# A helical minibinder against a Pedobacter IS110 transposase

The starting design is a 65-residue minibinder that lays two helices against a mostly helical patch of an IS110 family transposase from Pedobacter.

Target: MKRWNVILGVDVSKLTLDVSSAFRGIHLQINNNRQGFAFFMKWCKNHRLDLQSTLVVMEHTGGYEHQFCQFCESINVDYLRVSGLEIKNSMGIVRGKTDKDDSYRISKYGEQRVDELIPSPRLNQ

Starting binder: SKREIRRVLRMIWSAMDFEEEVEELNREIPDPRLEEAIRIIDKAEDKLFEIFFDLIDEEQAEQQQ

In silico complex, binder last:
Amino acid sequence: MKRWNVILGVDVSKLTLDVSSAFRGIHLQINNNRQGFAFFMKWCKNHRLDLQSTLVVMEHTGGYEHQFCQFCESINVDYLRVSGLEIKNSMGIVRGKTDKDDSYRISKYGEQRVDELIPSPRLNQ
Amino acid sequence: SKREIRRVLRMIWSAMDFEEEVEELNREIPDPRLEEAIRIIDKAEDKLFEIFFDLIDEEQAEQQQ
């Protein structure tokens, strides 16, 4: 049985996060800071996303993802950090992109593998 | 404490639930007073988030000691 009812793909940059659900056709860009993380929660509520059955999938970005990972932990939301190589190998040829397009692609990666995904270990043990 | 963090988080969720009910009523019976109530609730949520993040900072500082 599927554990995750919602997969959110997140493209992480230094200053912004792009969050998408390909299945639902929705997207949000927020600042990569606590104000943006609060907006993320409000956005999830407005779209009736059940965060307890949500997996946040994001690509490793050299540490810019750490603040958002810590936030997810603080609100008990599971997340998975994936290498860009793993996404490329599983998704095939990548054509033209924006941060929104990248978040959409990451969302599709997770949605196609929903039965296989295991959340990443917490950052601070 | 982690208990306090969870308590404030539940308060944030409750405030968002209430805000959604007011938004639903405003869609059915549009009224500027409902729009103002939504803005007031949203500001209250922002204050709860400030407390939430302060409590997280306190918890992290205690763990580093």

The binder's first helix sets Leu9 against target Ile75, while Trp13 and Met16 cover target Met41 and its neighbours. From the second helix, Phe49, Phe52 and Phe53 reach a surface that includes target Ala38, Met41, Phe71 and Ile75. Around them, binder carboxylates pair with target Arg34, Lys42, Lys45 and Arg48.

All structures and changes in binding here come from computation, not experiment. Each mutant is built on and compared with the reference, the best design so far.

## The second helix and target Arg34

The first mutant is F49S+F53I. Phe49 lies against target Ala38 and Met41, and Phe53 against target Arg34 and Phe71. Predicted affinity is much lower, and no reliable complex emerges. Losing both rings probably strips away too much nonpolar surface, though their shares cannot be separated.

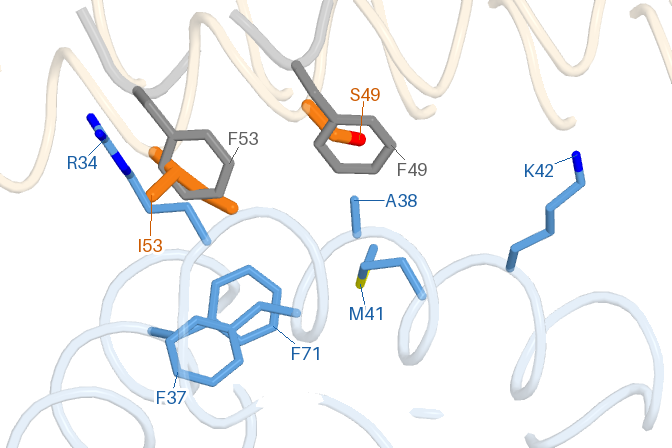
F49S and F53I near target Arg34, Ala38, Met41 and Phe71, with old side chains gray, new ones orange and target residues blue. Here and below, any dashes link polar atoms that lie close in one sampled model; only those that persist from model to model count as bonds in the text.

R6E+F53R+Q60V changes Phe53 along with two residues that have no regular hold on the target. Predicted affinity falls steeply, with the binder's placement left uncertain. An arginine here would bring positive charge up to target Arg34, a plausible cost on top of losing the ring.

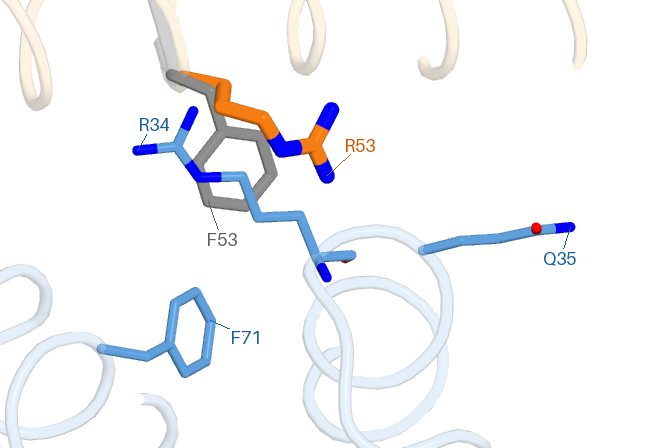
F53R, overlaid on the earlier pose, near target Arg34 and Phe71.

E20Y+F53I+D57I replaces that same ring, plus Glu20 and Asp57, which form salt bridges to target Arg48 and Arg34 respectively. The result is far lower predicted affinity and no dependable pose. Isoleucine can supply neither a flat face nor a negative charge, so several losses may add up.

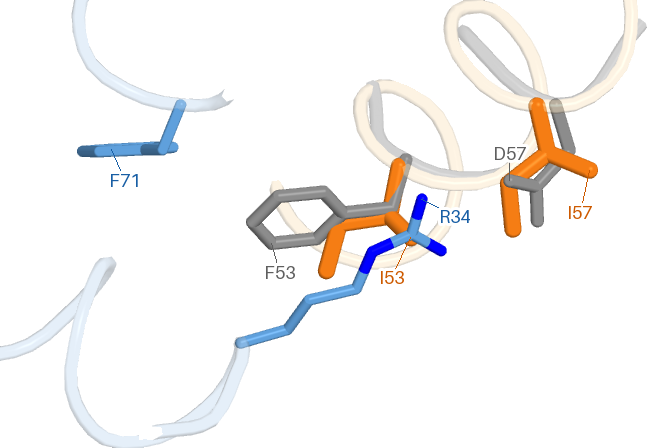
F53I and D57I, overlaid on the earlier pose, beside target Arg34 and Phe71.

E24D+D57E shortens Glu24, which has no settled partner, and lengthens the acid paired with target Arg34. Predicted affinity is higher, and this becomes the reference. Glu57 keeps its salt bridge, Asp24 gains one to target Arg48, Glu20 pairs with target Lys45, and Phe49 now meets target Lys42. The new lengths may place the charges better, though either swap could be responsible.

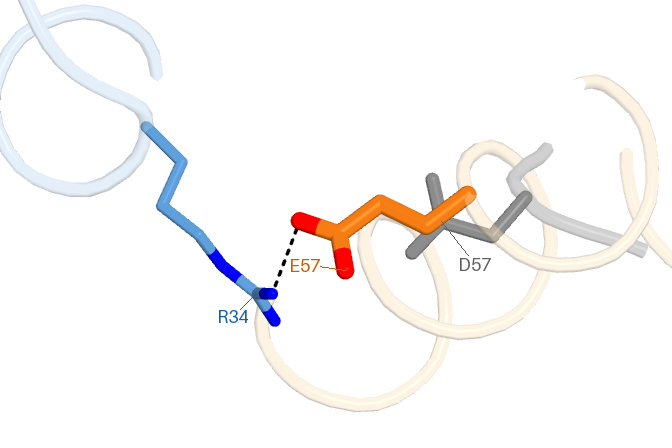
D57E beside target Arg34.

## Around target Met41, Lys45 and Ile75

In M16W+D17E+F53D, the outgoing Met16 touches target Met41 and Lys45, Asp17 pairs with that lysine, and Phe53 contacts target Arg34, Phe37 and Phe71. Predicted affinity drops sharply, and the complex cannot be modelled with confidence. A carboxylate against the target's aromatic rings is likely costly, so this says little about tryptophan at 16.

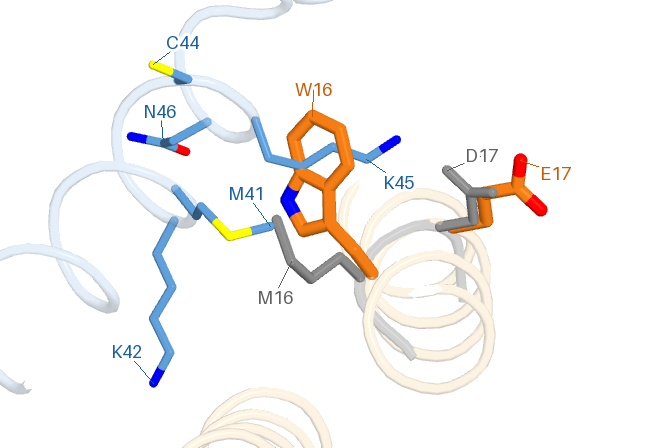
M16W and D17E, overlaid on the earlier pose, near target Met41, Lys42 and Lys45.

W13Q+M16F alters Met16 together with Trp13, which rests on target Met41 and Leu51. This pair raises predicted affinity and is carried forward. Gln13 makes no lasting contact, but Phe16 spans target Met41, Lys42 and Lys45. Binder Glu19 and Glu23 take over the Lys45 salt bridges from Asp17 and Glu20. Plausibly the ring suits the methionine and the lysines' hydrocarbon stems well enough to offset the missing tryptophan.

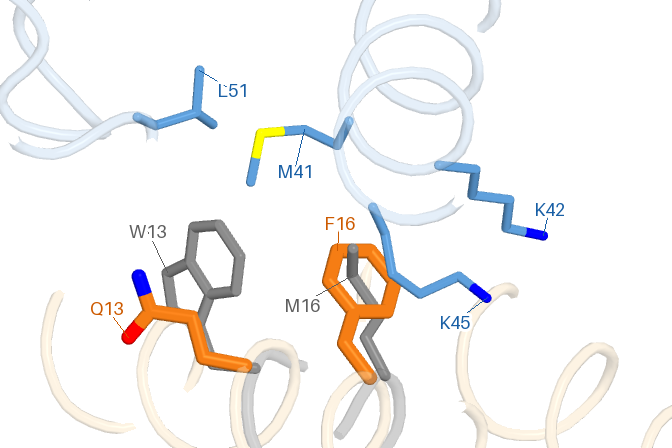
W13Q and M16F with target Met41, Lys42, Lys45 and Leu51.

E23W+F52S replaces Glu23, newly paired with target Lys45, and Phe52, which leans on target Ile75. Predicted affinity is far lower, and the binder finds no convincing position. Serine is probably too small and polar to cover the isoleucine, and the lost charge may matter too.

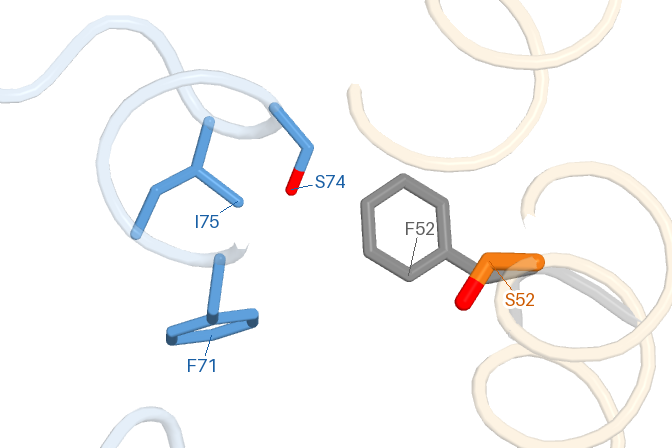
F52S, overlaid on the earlier pose, near target Phe71, Ser74 and Ile75.

F16L+E57N changes the ring over target Met41 and the acid paired with target Arg34. There is a large fall in predicted affinity. Leu16 still reaches both target lysines but misses Met41, and Asn57 only grazes the arginine. Glu19 and Glu23 also release target Lys45, although Asp17 picks it up. The grip seems to loosen on both helices.

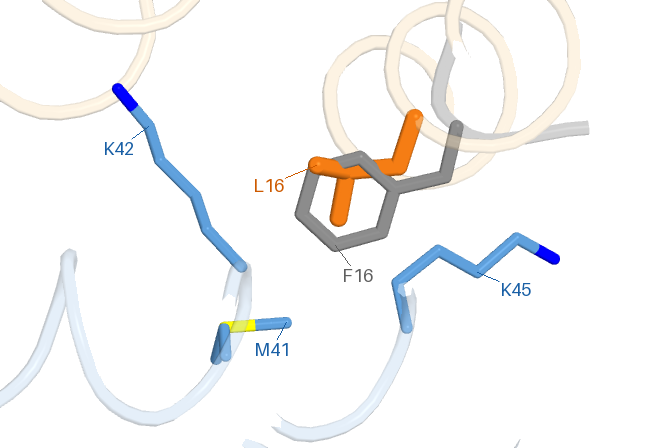
F16L beside target Met41, Lys42 and Lys45.

## The charged rim and the rings beside it

E23A+D42E+E50W involves three binder acids: Glu23 pairs with target Lys45, Asp42 pairs with target Lys42, and Glu50 has a backbone hydrogen bond with target Arg34. Predicted affinity ends up much lower. Glu42 and Trp50 preserve the old interactions, while Ala23 loses contact and the neighbouring salt bridges reshuffle. Less negative charge facing a basic surface may contribute, but the contacts do not readily explain so large a drop.

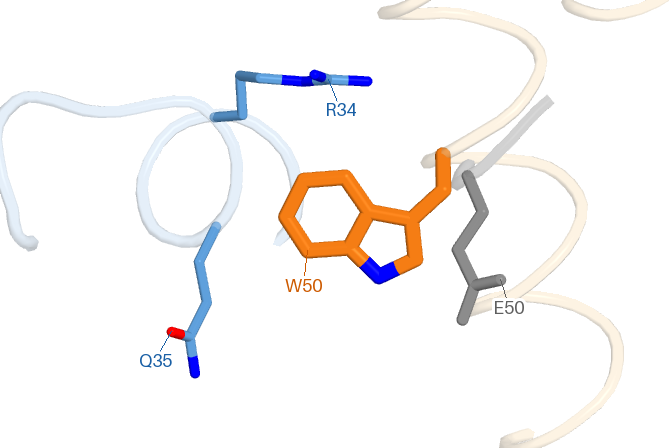
E50W near target Arg34 and Gln35.

F49E+F53K puts charges in place of Phe49, over target Ala38, Met41 and Lys42, and Phe53, against target Arg34, Phe37 and Phe71. Predicted affinity plunges, and no trustworthy arrangement is found. Despite the charged residues nearby, these sites appear to be nonpolar, where burying an ion costs hydration.

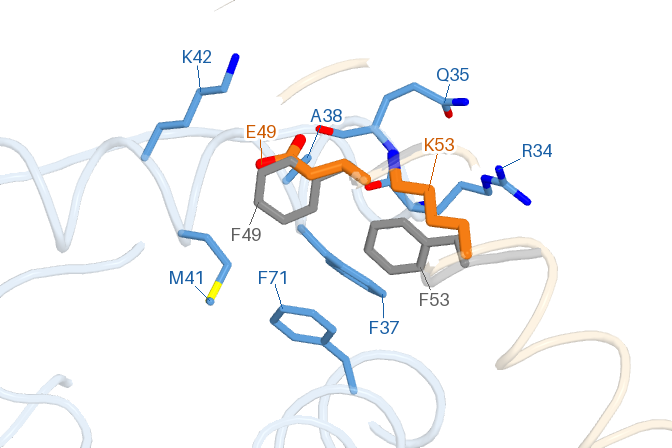
F49E and F53K, overlaid on the earlier pose, with target Arg34, Phe37, Ala38, Met41, Lys42 and Phe71.

F52H+E57D changes the ring on target Ile75 and returns the partner of target Arg34 to its starting length. Predicted affinity is lower. His52 hydrogen-bonds to target Ser74 instead of covering Ile75. Asp57 keeps the salt bridge, but binder Glu50 and Asp54 lose the arginine, and Phe53 leaves target Phe37. The new hydrogen bond apparently does not repay those losses.

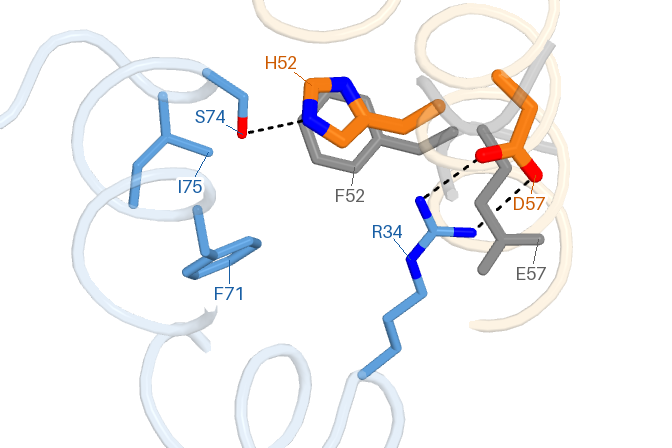
F52H and E57D with target Arg34, Phe71, Ser74 and Ile75.

E19N+F49Y neutralizes a partner of target Lys45 and adds a hydroxyl to the ring over target Ala38 and Met41. Predicted affinity comes out far lower, without a credible binding mode. The hydroxyl may lack room or a partner, though the missing salt bridge could also be responsible.

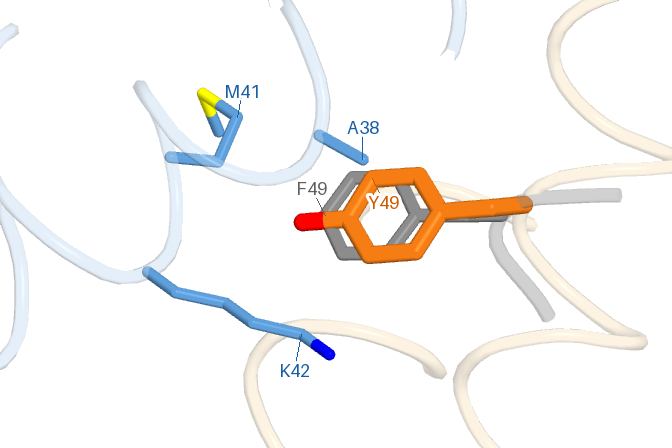
F49Y beside target Ala38, Met41 and Lys42.

E23Q+K47D changes another partner of target Lys45, along with binder Lys47, which has no regular contact. This lowers predicted affinity. Neither new side chain engages the target, and Glu20 slips off Lys45, although Phe52 gains target Phe71. Since glutamine is about the size of glutamate, the charge at 23 is the likelier loss.

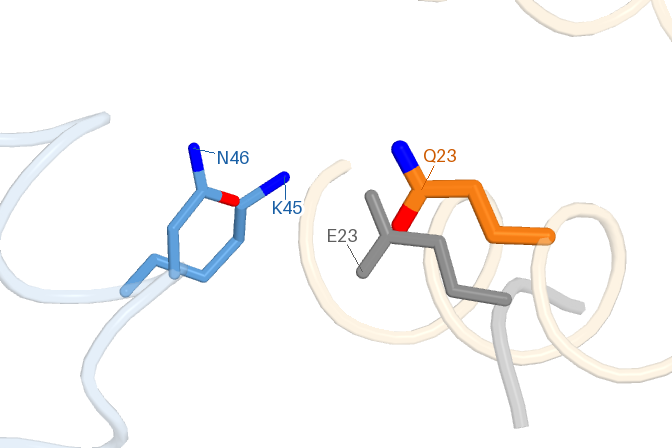
E23Q near target Lys45 and Asn46.

E19K+E45L+F53L reverses a charge paired with target Lys45, replaces an acid that just brushes target Lys42, and changes the ring against target Phe37 and Phe71. Predicted affinity is again much lower, with the pose unresolved. Lys19 may repel the target lysine, and leucine may fill the aromatic site poorly.

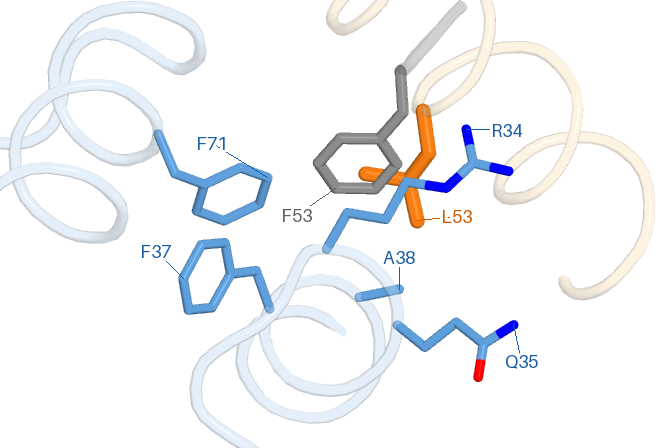
F53L with target Arg34, Phe37, Ala38 and Phe71.

## The first helix, from target Met41 to Arg48

Q13Y+A15L+E20Q changes two residues without lasting contacts, plus Glu20, which lies along target Lys45 and Arg48 and pairs with the latter. Predicted affinity rises, making this the new reference. Tyr13 reaches target Met41, while Leu15 stays clear of the target. Gln20 still lies along both basic residues and trades the salt bridge for a hydrogen bond to the Lys45 backbone. Binder Asp42 also gains a backbone hydrogen bond with target Lys42. Extra cover for the methionine and the new bonds could each help.

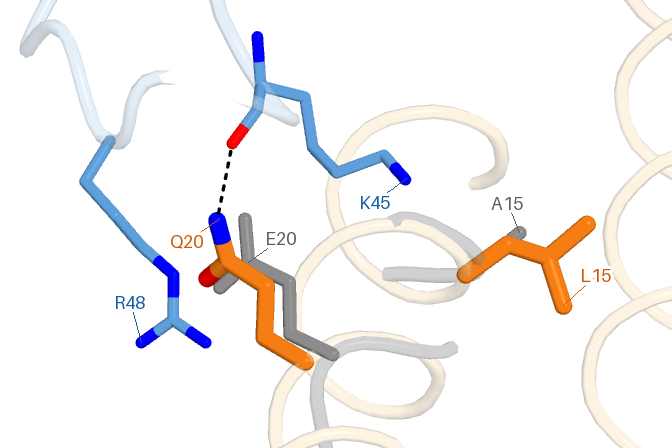
E20Q and A15L, with target Lys45 and Arg48.

F16L+F49L replaces two rings that both touch target Met41 and Lys42. Predicted affinity is far lower. Leu16 retains only target Lys45 and Leu49 only target Ala38. Tyr13 gains target Leu51 and a hydrogen bond to the target Ile75 backbone, while Asp17 replaces Glu19 and Glu23 at Lys45. Hydrophobicity alone seems insufficient, since the leucines fail to span the patch.

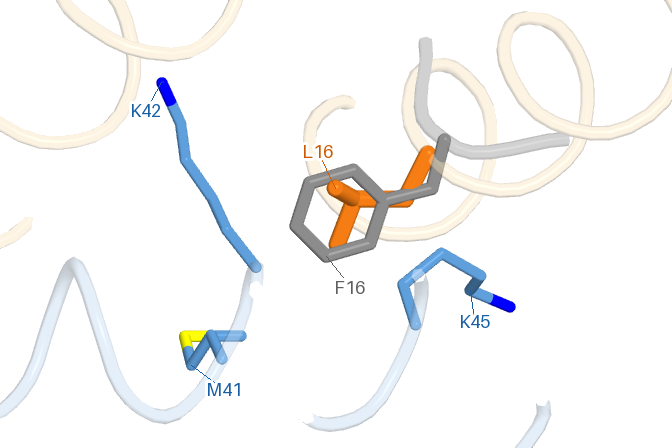
F16L near target Met41, Lys42 and Lys45.

Q20I+D24E+A44I changes Gln20, bonded to the target Lys45 backbone, Asp24, paired with target Arg48, and Ala44, which has no regular contact. Predicted affinity is essentially unchanged, so the reference stays. Ile20 keeps the nonpolar contacts without the hydrogen bond, Glu24 hardly reaches Arg48, and Ile44 stays off the target. Asp42 also loses its backbone bond. These polar links may be worth little, unless the isoleucines compensate.

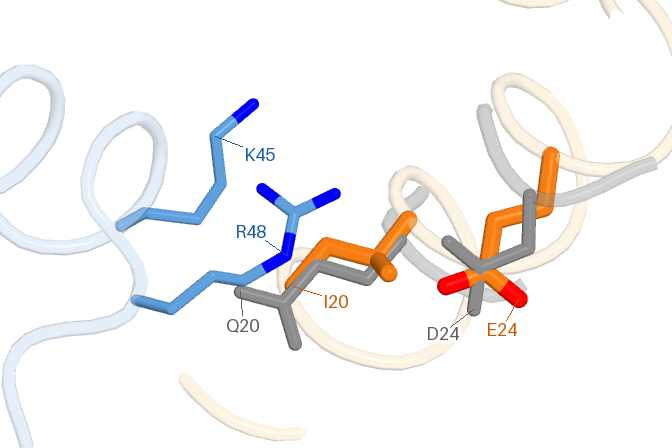
Q20I and D24E beside target Lys45 and Arg48.

## The resulting interface

The best design overall is the Q13Y+A15L+E20Q mutant, which differs from the start by W13Y+A15L+M16F+E20Q+E24D+D57E. Its predicted affinity is much higher than the starting design's, and its interface is modelled with confidence.

Final binder: SKREIRRVLRMIYSLFDFEQEVEDLNREIPDPRLEEAIRIIDKAEDKLFEIFFDLIEEEQAEQQQ

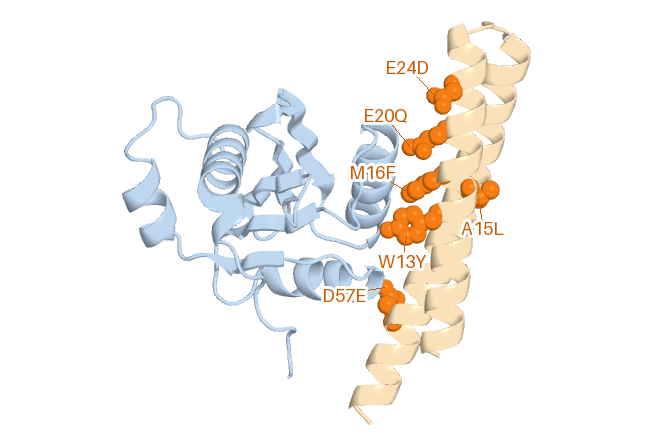
The whole final complex, with the target pale blue, the binder pale orange and side chains that differ from the start as orange spheres.

The predictions favor an aromatic core: binder Phe16 and Phe49 over target Met41 and Lys42, Phe53 against target Phe37 and Phe71, and Phe52 on target Ile75. Every mutant that gives up one of these rings has lower predicted affinity, though each carries other swaps too. Tyr13 adds cover for Met41, but a ring there appears optional.

Around this core, they favor binder acids facing the target's basic residues: Glu19 and Glu23 for Lys45, Asp42 and Asp46 for Lys42, and Asp54 and Glu57 for Arg34. The edge near target Arg48 looks more forgiving, accepting glutamine or isoleucine at binder position 20 and either acid at 24. The changes to avoid, by these predictions, are smaller aliphatic, polar or charged side chains in place of the core phenylalanines, and loss of the negative charge facing target Lys45 and Arg34.